Designing a minibinder for an Anaerospora helix-turn-helix protein

The target is a helix-turn-helix protein from Anaerospora, or possibly one domain of it. The site is a mostly helical surface of nonpolar side chains bordered by charged ones.

Target sequence: MIKPQYALRLAELRSARGLTQQQLADLTGLTRGRLNNYEQGTREPDLVTLQSLADFFQVTTDFLLGRTDTTGDFTAETMSKIDQALDEDPELLAFWLETKKRPDLQLFLKQVKSASPKAIRQMMTIIKMIEEEESDES

Starting binder, with 79 residues in three helices: SDEEQQNAEILLAVLGLMAFILIRKVSDDPEEREEYIREFEKLHEKAMEKAENPDNPEELEEAKKELKKFLREMLRKLQ

All structures and binding effects here are predicted by computer, not measured in a laboratory. Each step makes replacements in the baseline, the best binder so far; the residues they touch belong to the target.

Step 1. Binder N7 grazes target K81, while binder K68 hydrogen-bonds to the A85 backbone, salt-bridges D89 and touches L92. With N7L+K68V, is predicted binding tightened or loosened?

Result: Loosened, by the look of it. The variant cannot be placed reliably, so blaming the removal of lysine's polar group is only an inference.

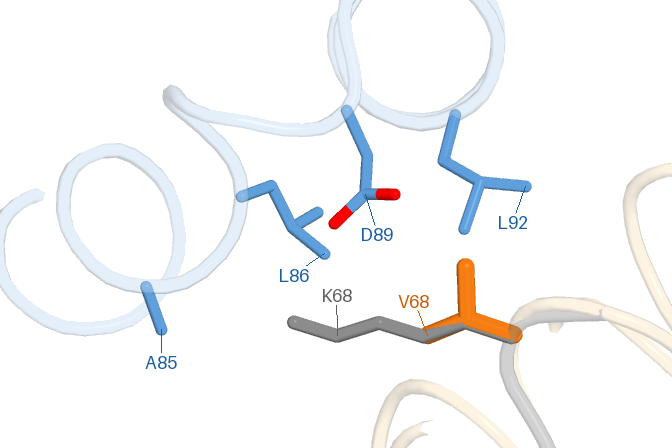
K68V on the earlier pose near target A85, D89 and L92, with the old side chain gray, the new orange and target residues blue. These views use one predicted model apiece and draw its polar contacts as dashes; only those that persist from model to model count as bonds in the text.

Step 2. Binder L17, in helix 1, touches target L105 and I127; M48, in helix 2, touches P117 and I120. Were the binder to carry L17M+M48F, how would it fare?

Result: Likely better, and it becomes the baseline. M17 adds target F108 and M124, while F48 rests against R121. Flexible methionine may fill this nonpolar patch more fully, though either replacement could be responsible.

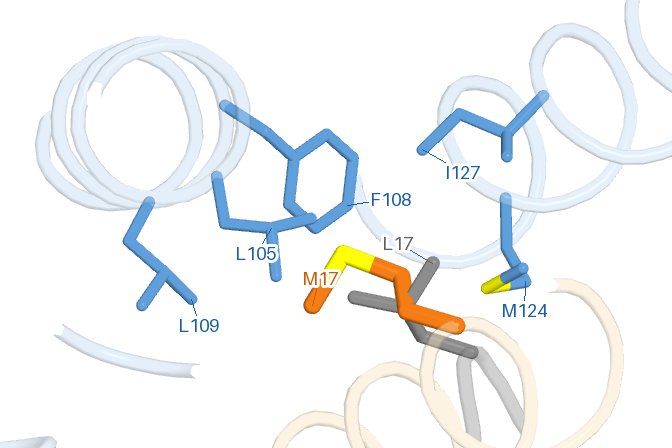
L17M among target L105, F108, M124 and I127.

Step 3. In helix 3, binder K68 meets target A85, D89 and L92, and binder L75 meets E91, L92 and F95. Is K68R+L75A predicted to help or harm binding?

Result: It harms. No reliable pose emerges. Arginine keeps the charge, so its different shape or alanine's smaller packing surface may be the cost.

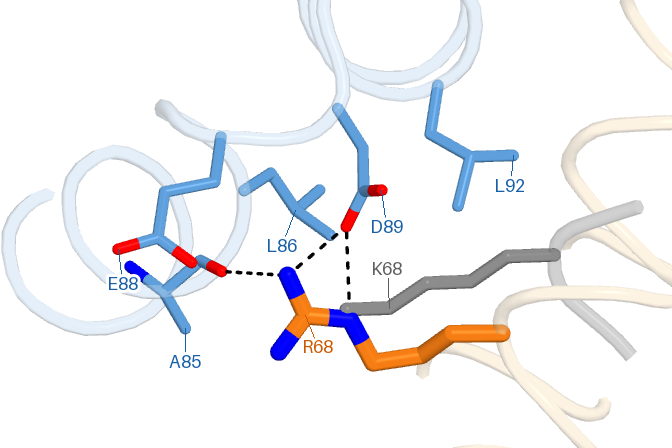
K68R near target A85, D89 and L92.

Step 4. Binder E41 skims target K128, and binder E45 currently has no stable contact. Claim: E41H+E45N and the baseline are predicted to bind about equally. True or false?

Result: True, so the baseline stays. H41 lies against K128 and N45 remains free, suggesting that neither acid is essential here.

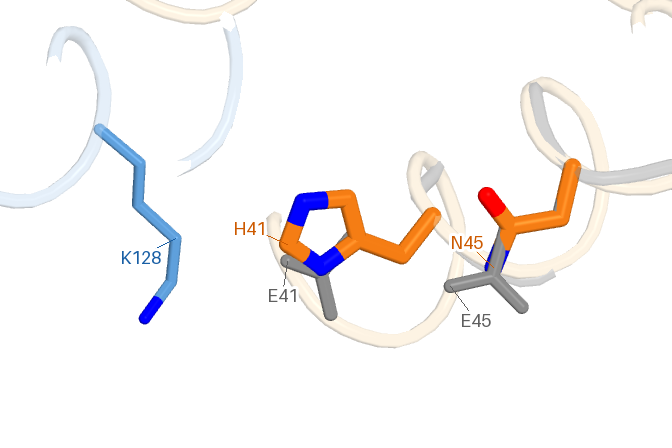
E41H+E45N with target K128.

Step 5. Binder F20 touches target M124 and K128, binder R24 salt-bridges E131, and binder L67 has no lasting partner. Does F20Y+R24M+L67V send predicted binding up, down or flat?

Result: Up, and all three carry forward. Y20 keeps both partners, M24 lies along target E131, E132 and S135, and V67 stays free. Binder R33 and E45 gain salt bridges to D136 and R121, respectively. Broader contact may explain the gain, but no single replacement earns the credit.

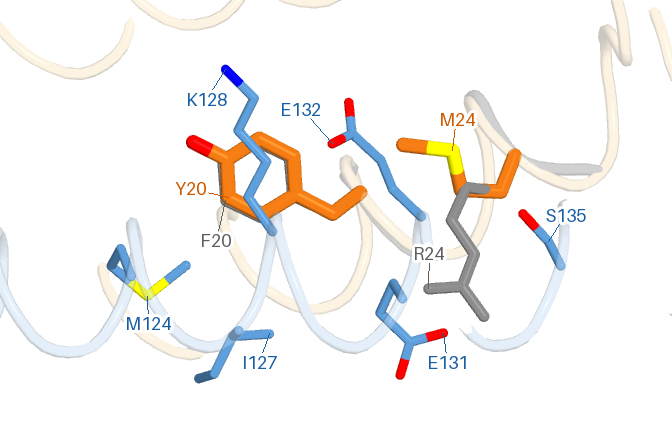
F20Y+R24M beside target M124, K128, E131, E132 and S135.

Step 6. Midway along helix 1, binder V14 touches target I82 and W96, and M18 touches F95 and W96. Would V14M+M18Q be expected to mature affinity?

Result: No, predicted affinity erodes. Both keep their partners and Q18 hydrogen-bonds to target T99, but binder F48 and E52 lose R121. One hydrogen bond may not repay placing a polar amide against aromatic rings.

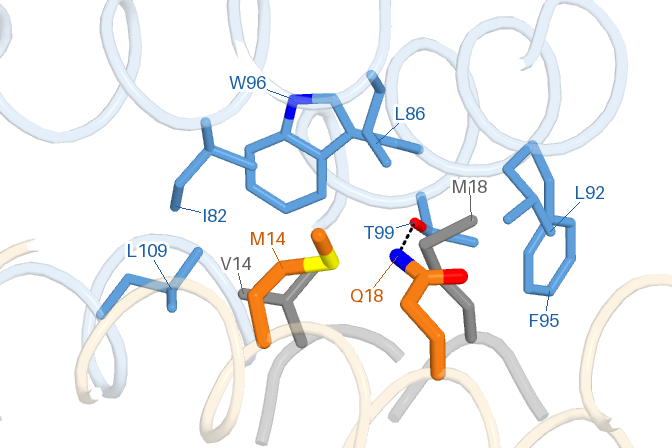
V14M+M18Q near target I82, F95, W96 and T99.

Step 7. Binder E9 rests on target P117, and M24 on E131, E132 and S135. Does E9K+M24R tighten or loosen modelled binding?

Result: Seemingly neither. K9 only brushes P117 and I120. R24 touches E131 and hydrogen-bonds to its backbone, while binder R33 loses D136. Methionine at 24 therefore seems dispensable.

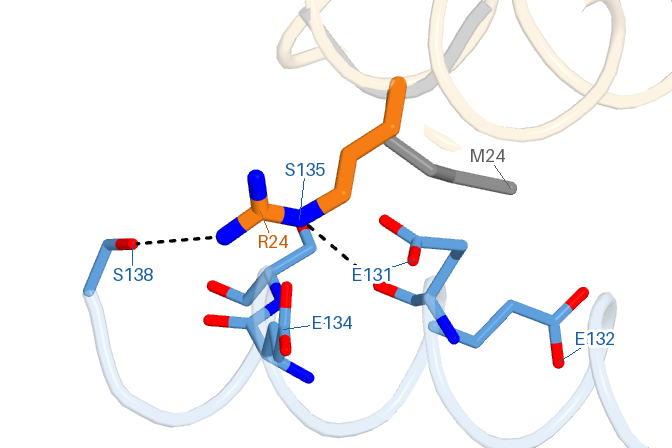
M24R beside target E131, E132 and S135.

Step 8. Binder E9 and E52 both touch target P117, and E52 also salt-bridges R121. How would a binder carrying E9D+E52Y compare with the baseline?

Result: Likely on par. The shorter D9 hardly reaches the target, and Y52 keeps P117 without the salt bridge, which suggests that this bridge is optional.

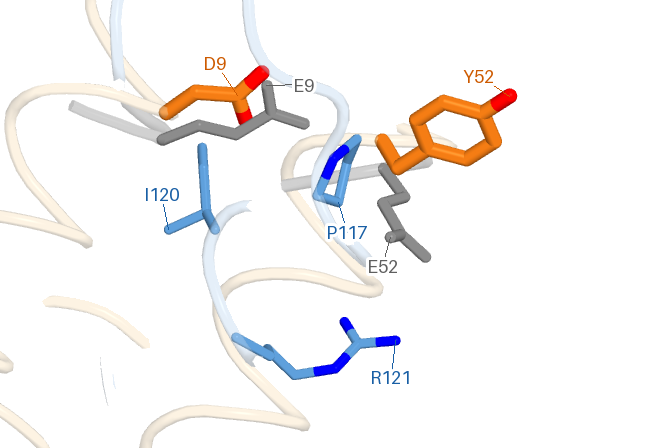
E9D+E52Y near target P117, I120 and R121.

Step 9. Binder A13 sits against target F108, and binder R76 salt-bridges E91. Put plainly, does A13E+R76Y help or harm predicted binding?

Result: It harms greatly. E13 meets target I120, Y76 has no stable contact, and binder Q6 loses its hydrogen bond to the K113 backbone. Burying a charge among nonpolar residues is the likely problem, though the lost salt bridge may contribute.

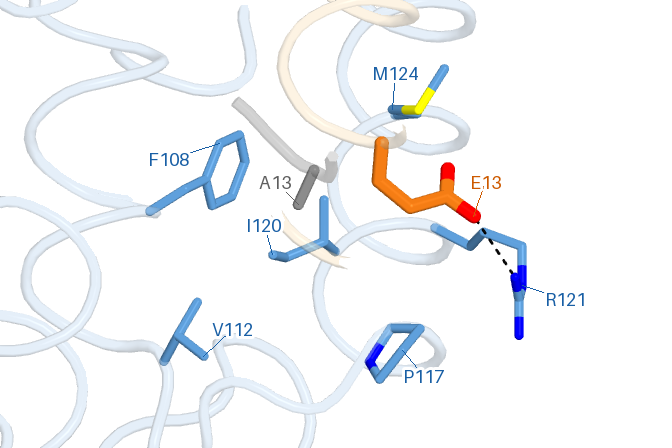
A13E among target F108, V112, I120 and M124.

Step 10. Binder M24 lines target E131, E132 and S135, while K68 engages A85, D89 and L92. Claim: M24D+K68F leaves predicted binding about equal. True or false?

Result: False; the variant is predicted to bind worse. D24 puts negative charge beside E131, and F68 touches L86 and L92 but gives up the hydrogen bond and salt bridge. Both changes plausibly suit these acidic surroundings poorly.

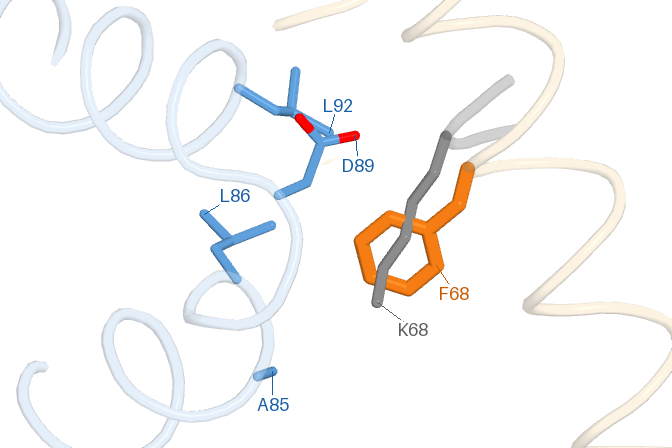
K68F near target A85, L86, D89 and L92.

Step 11. Binder L22 touches target F95, F48 covers P117, I120 and R121, and binder L71 touches L92. Up, down or flat: where does L22V+F48Y+L71A take computed binding?

Result: Down. V22 retains F95, but Y48 keeps only P117 and A71 scarcely reaches L92. Thinner packing is a plausible cause, with no one replacement singled out.

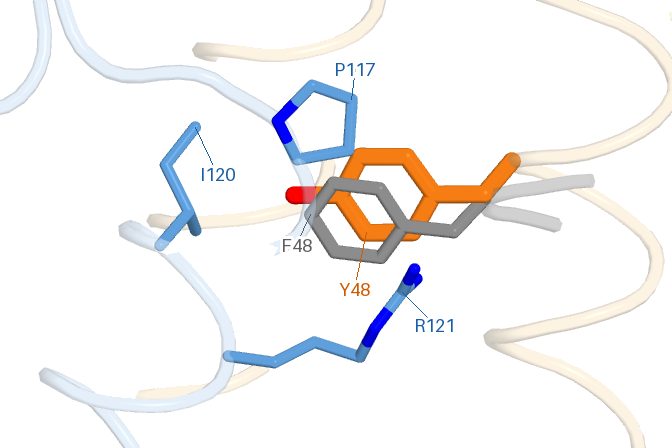
F48Y beside target P117, I120 and R121.

Step 12. Early in helix 1, binder E9 touches target P117 and L11 touches A85. Would E9L+L11Y count as affinity-maturing?

Result: Yes, predicted affinity rises greatly, making this the baseline. L9 keeps P117, and Y11 spans A85 and L86. Binder Q6 gains hydrogen bonds to the V112 and A115 backbones, although salt bridges to target K81 and E91 disappear. Leucine probably suits proline's nonpolar ring, and tyrosine offers more surface; their separate shares are unknown.

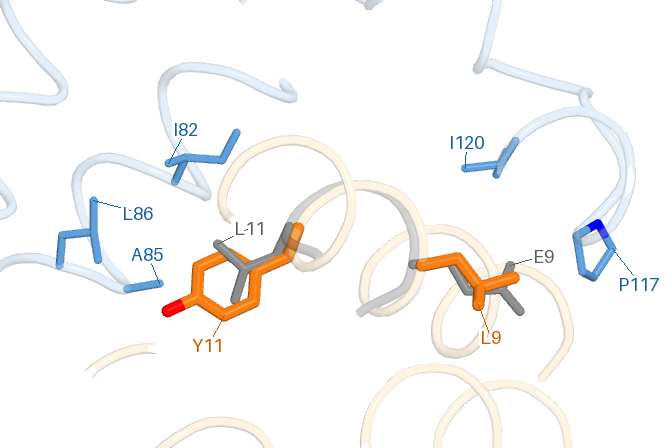
E9L+L11Y near target A85, L86 and P117.

Step 13. Binder K25 has no lasting contact, while binder R72 salt-bridges target D89 and touches L92. With K25R+R72G, is predicted binding tighter or looser?

Result: Apparently neither. R25 salt-bridges target E98, and G72 loses both contacts. The gain may offset the loss, or both may matter little.

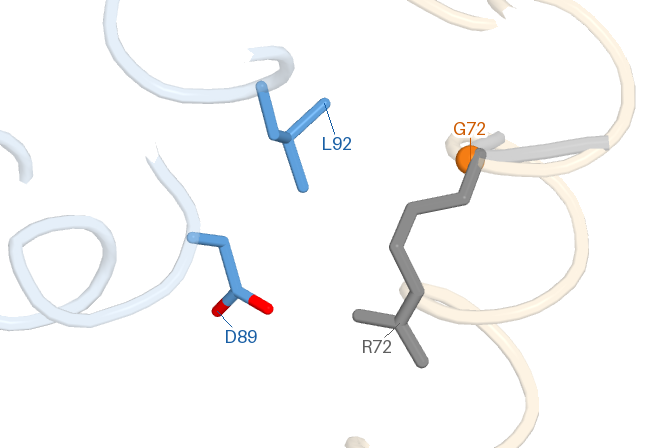
R72G beside target D89 and L92.

Step 14. Binder Q5, A8 and K25, all in helix 1, lack stable target contacts. Were the binder to carry Q5M+A8S+K25R, how would it fare?

Result: Likely level with the baseline. M5 and S8 stay free and R25 only grazes target F95, probably too little to matter.

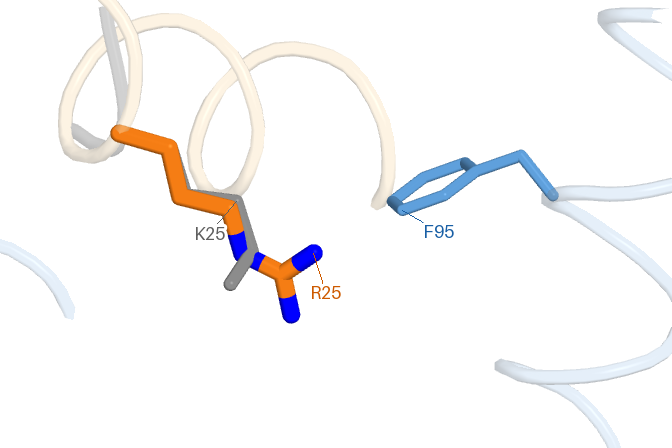
K25R near target F95.

Step 15. Binder L9 rests on target P117, and M18 on F95 and W96. Is L9I+M18I expected to help or harm binding?

Result: It harms greatly. Both keep their partners, so those contacts do not explain the drop. Elsewhere, binder Y20 loses E131 and I21 loses R102. Isoleucine branches near the backbone and may disturb how the helix seats.

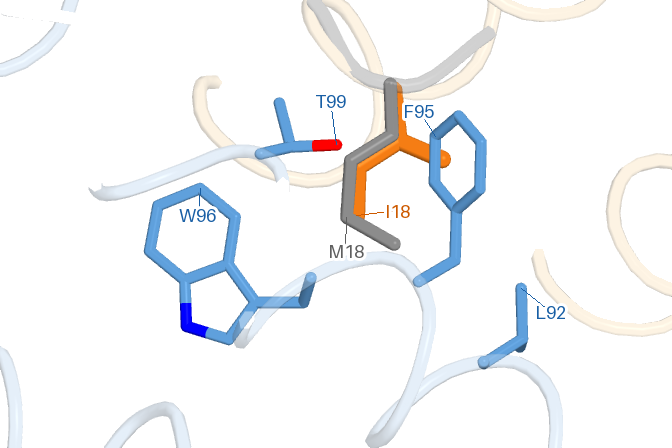
M18I among target L92, F95, W96 and T99.

Step 16. Binder K25 has no regular partner, and binder L75 touches target E91, L92 and F95. Claim: K25R+L75V roughly matches the baseline in predicted binding. True or false?

Result: True. R25 salt-bridges target E98, while V75 keeps E91 and F95 but loses L92. A somewhat smaller nonpolar residue seems tolerable in this pairing.

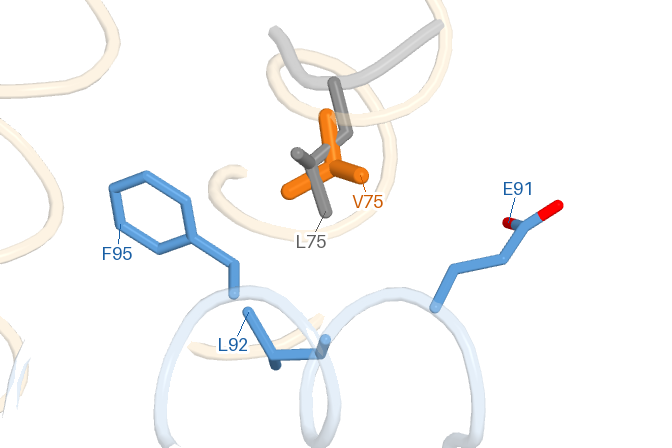
L75V beside target E91, L92 and F95.

Step 17. Binder Q5 and A8, like E31 in helix 2, make no persistent target contact. With Q5M+A8S+E31K, is modelled binding up, down or flat?

Result: Flat. M5 brushes target P117 and the others stay free, consistent with positions outside the main interface.

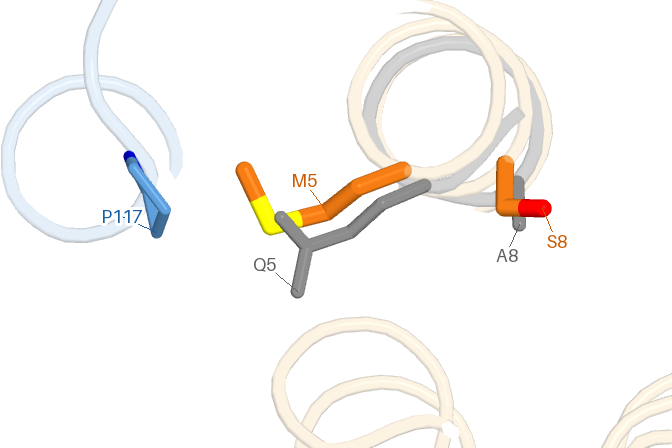
Q5M+A8S with target P117.

Step 18. Binder A8 and K25 lack stable partners, while binder L75 meets target E91, L92 and F95. Would A8S+K25R+L75V mature affinity?

Result: No, predicted affinity stays flat. S8 remains free and V75 again loses L92. R25 pairs with target E98 but also nears positive R102, which may blunt any benefit.

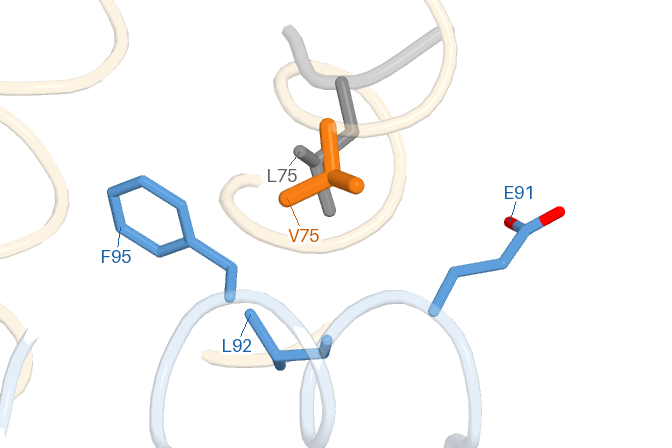
L75V near target E91, L92 and F95.

The best design comes from step 12 and carries E9L+L11Y+L17M+F20Y+R24M+M48F+L67V. It is predicted to bind far better than the start, with a confidently modelled interface.

Final sequence: SDEEQQNALIYLAVLGMMAYILIMKVSDDPEEREEYIREFEKLHEKAFEKAENPDNPEELEEAKKEVKKFLREMLRKLQ

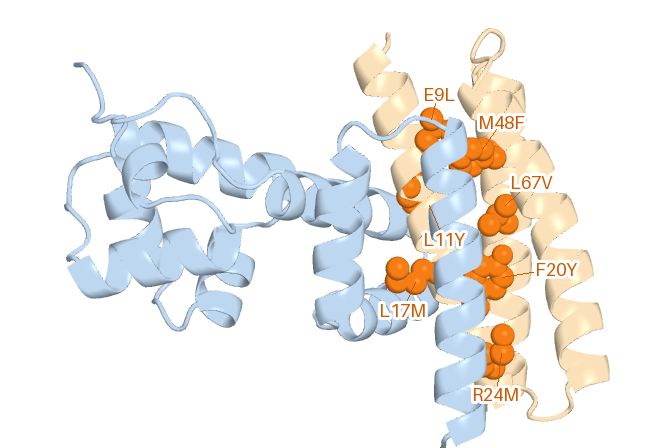
The final complex, with the target pale blue, the binder pale orange and side chains that differ from the start as orange spheres.

The predictions favor a largely nonpolar face on binder helix 1: leucine at 9 against target P117, tyrosine at 11 against A85 and L86, a small residue at 13 beside F108, valine at 14 against I82, flexible methionines at 17 and 18 against F108, F95 and W96, and an aromatic ring at 20 over M124 and K128. Binder Q6 adds hydrogen bonds to the target's backbone. On the other helices, they favor phenylalanine at 48, leucine at 71 against target L92, and lysine at 68 beside target D89.

They disfavor variants with an acid at binder position 13 or 24, glutamine or isoleucine at 18, alanine at 71 or 75, or a replaced K68. Because these replacements all come in combinations, each warning is an inference. Binder positions 5, 8, 25 and 31 appear tolerant but offer little predicted gain.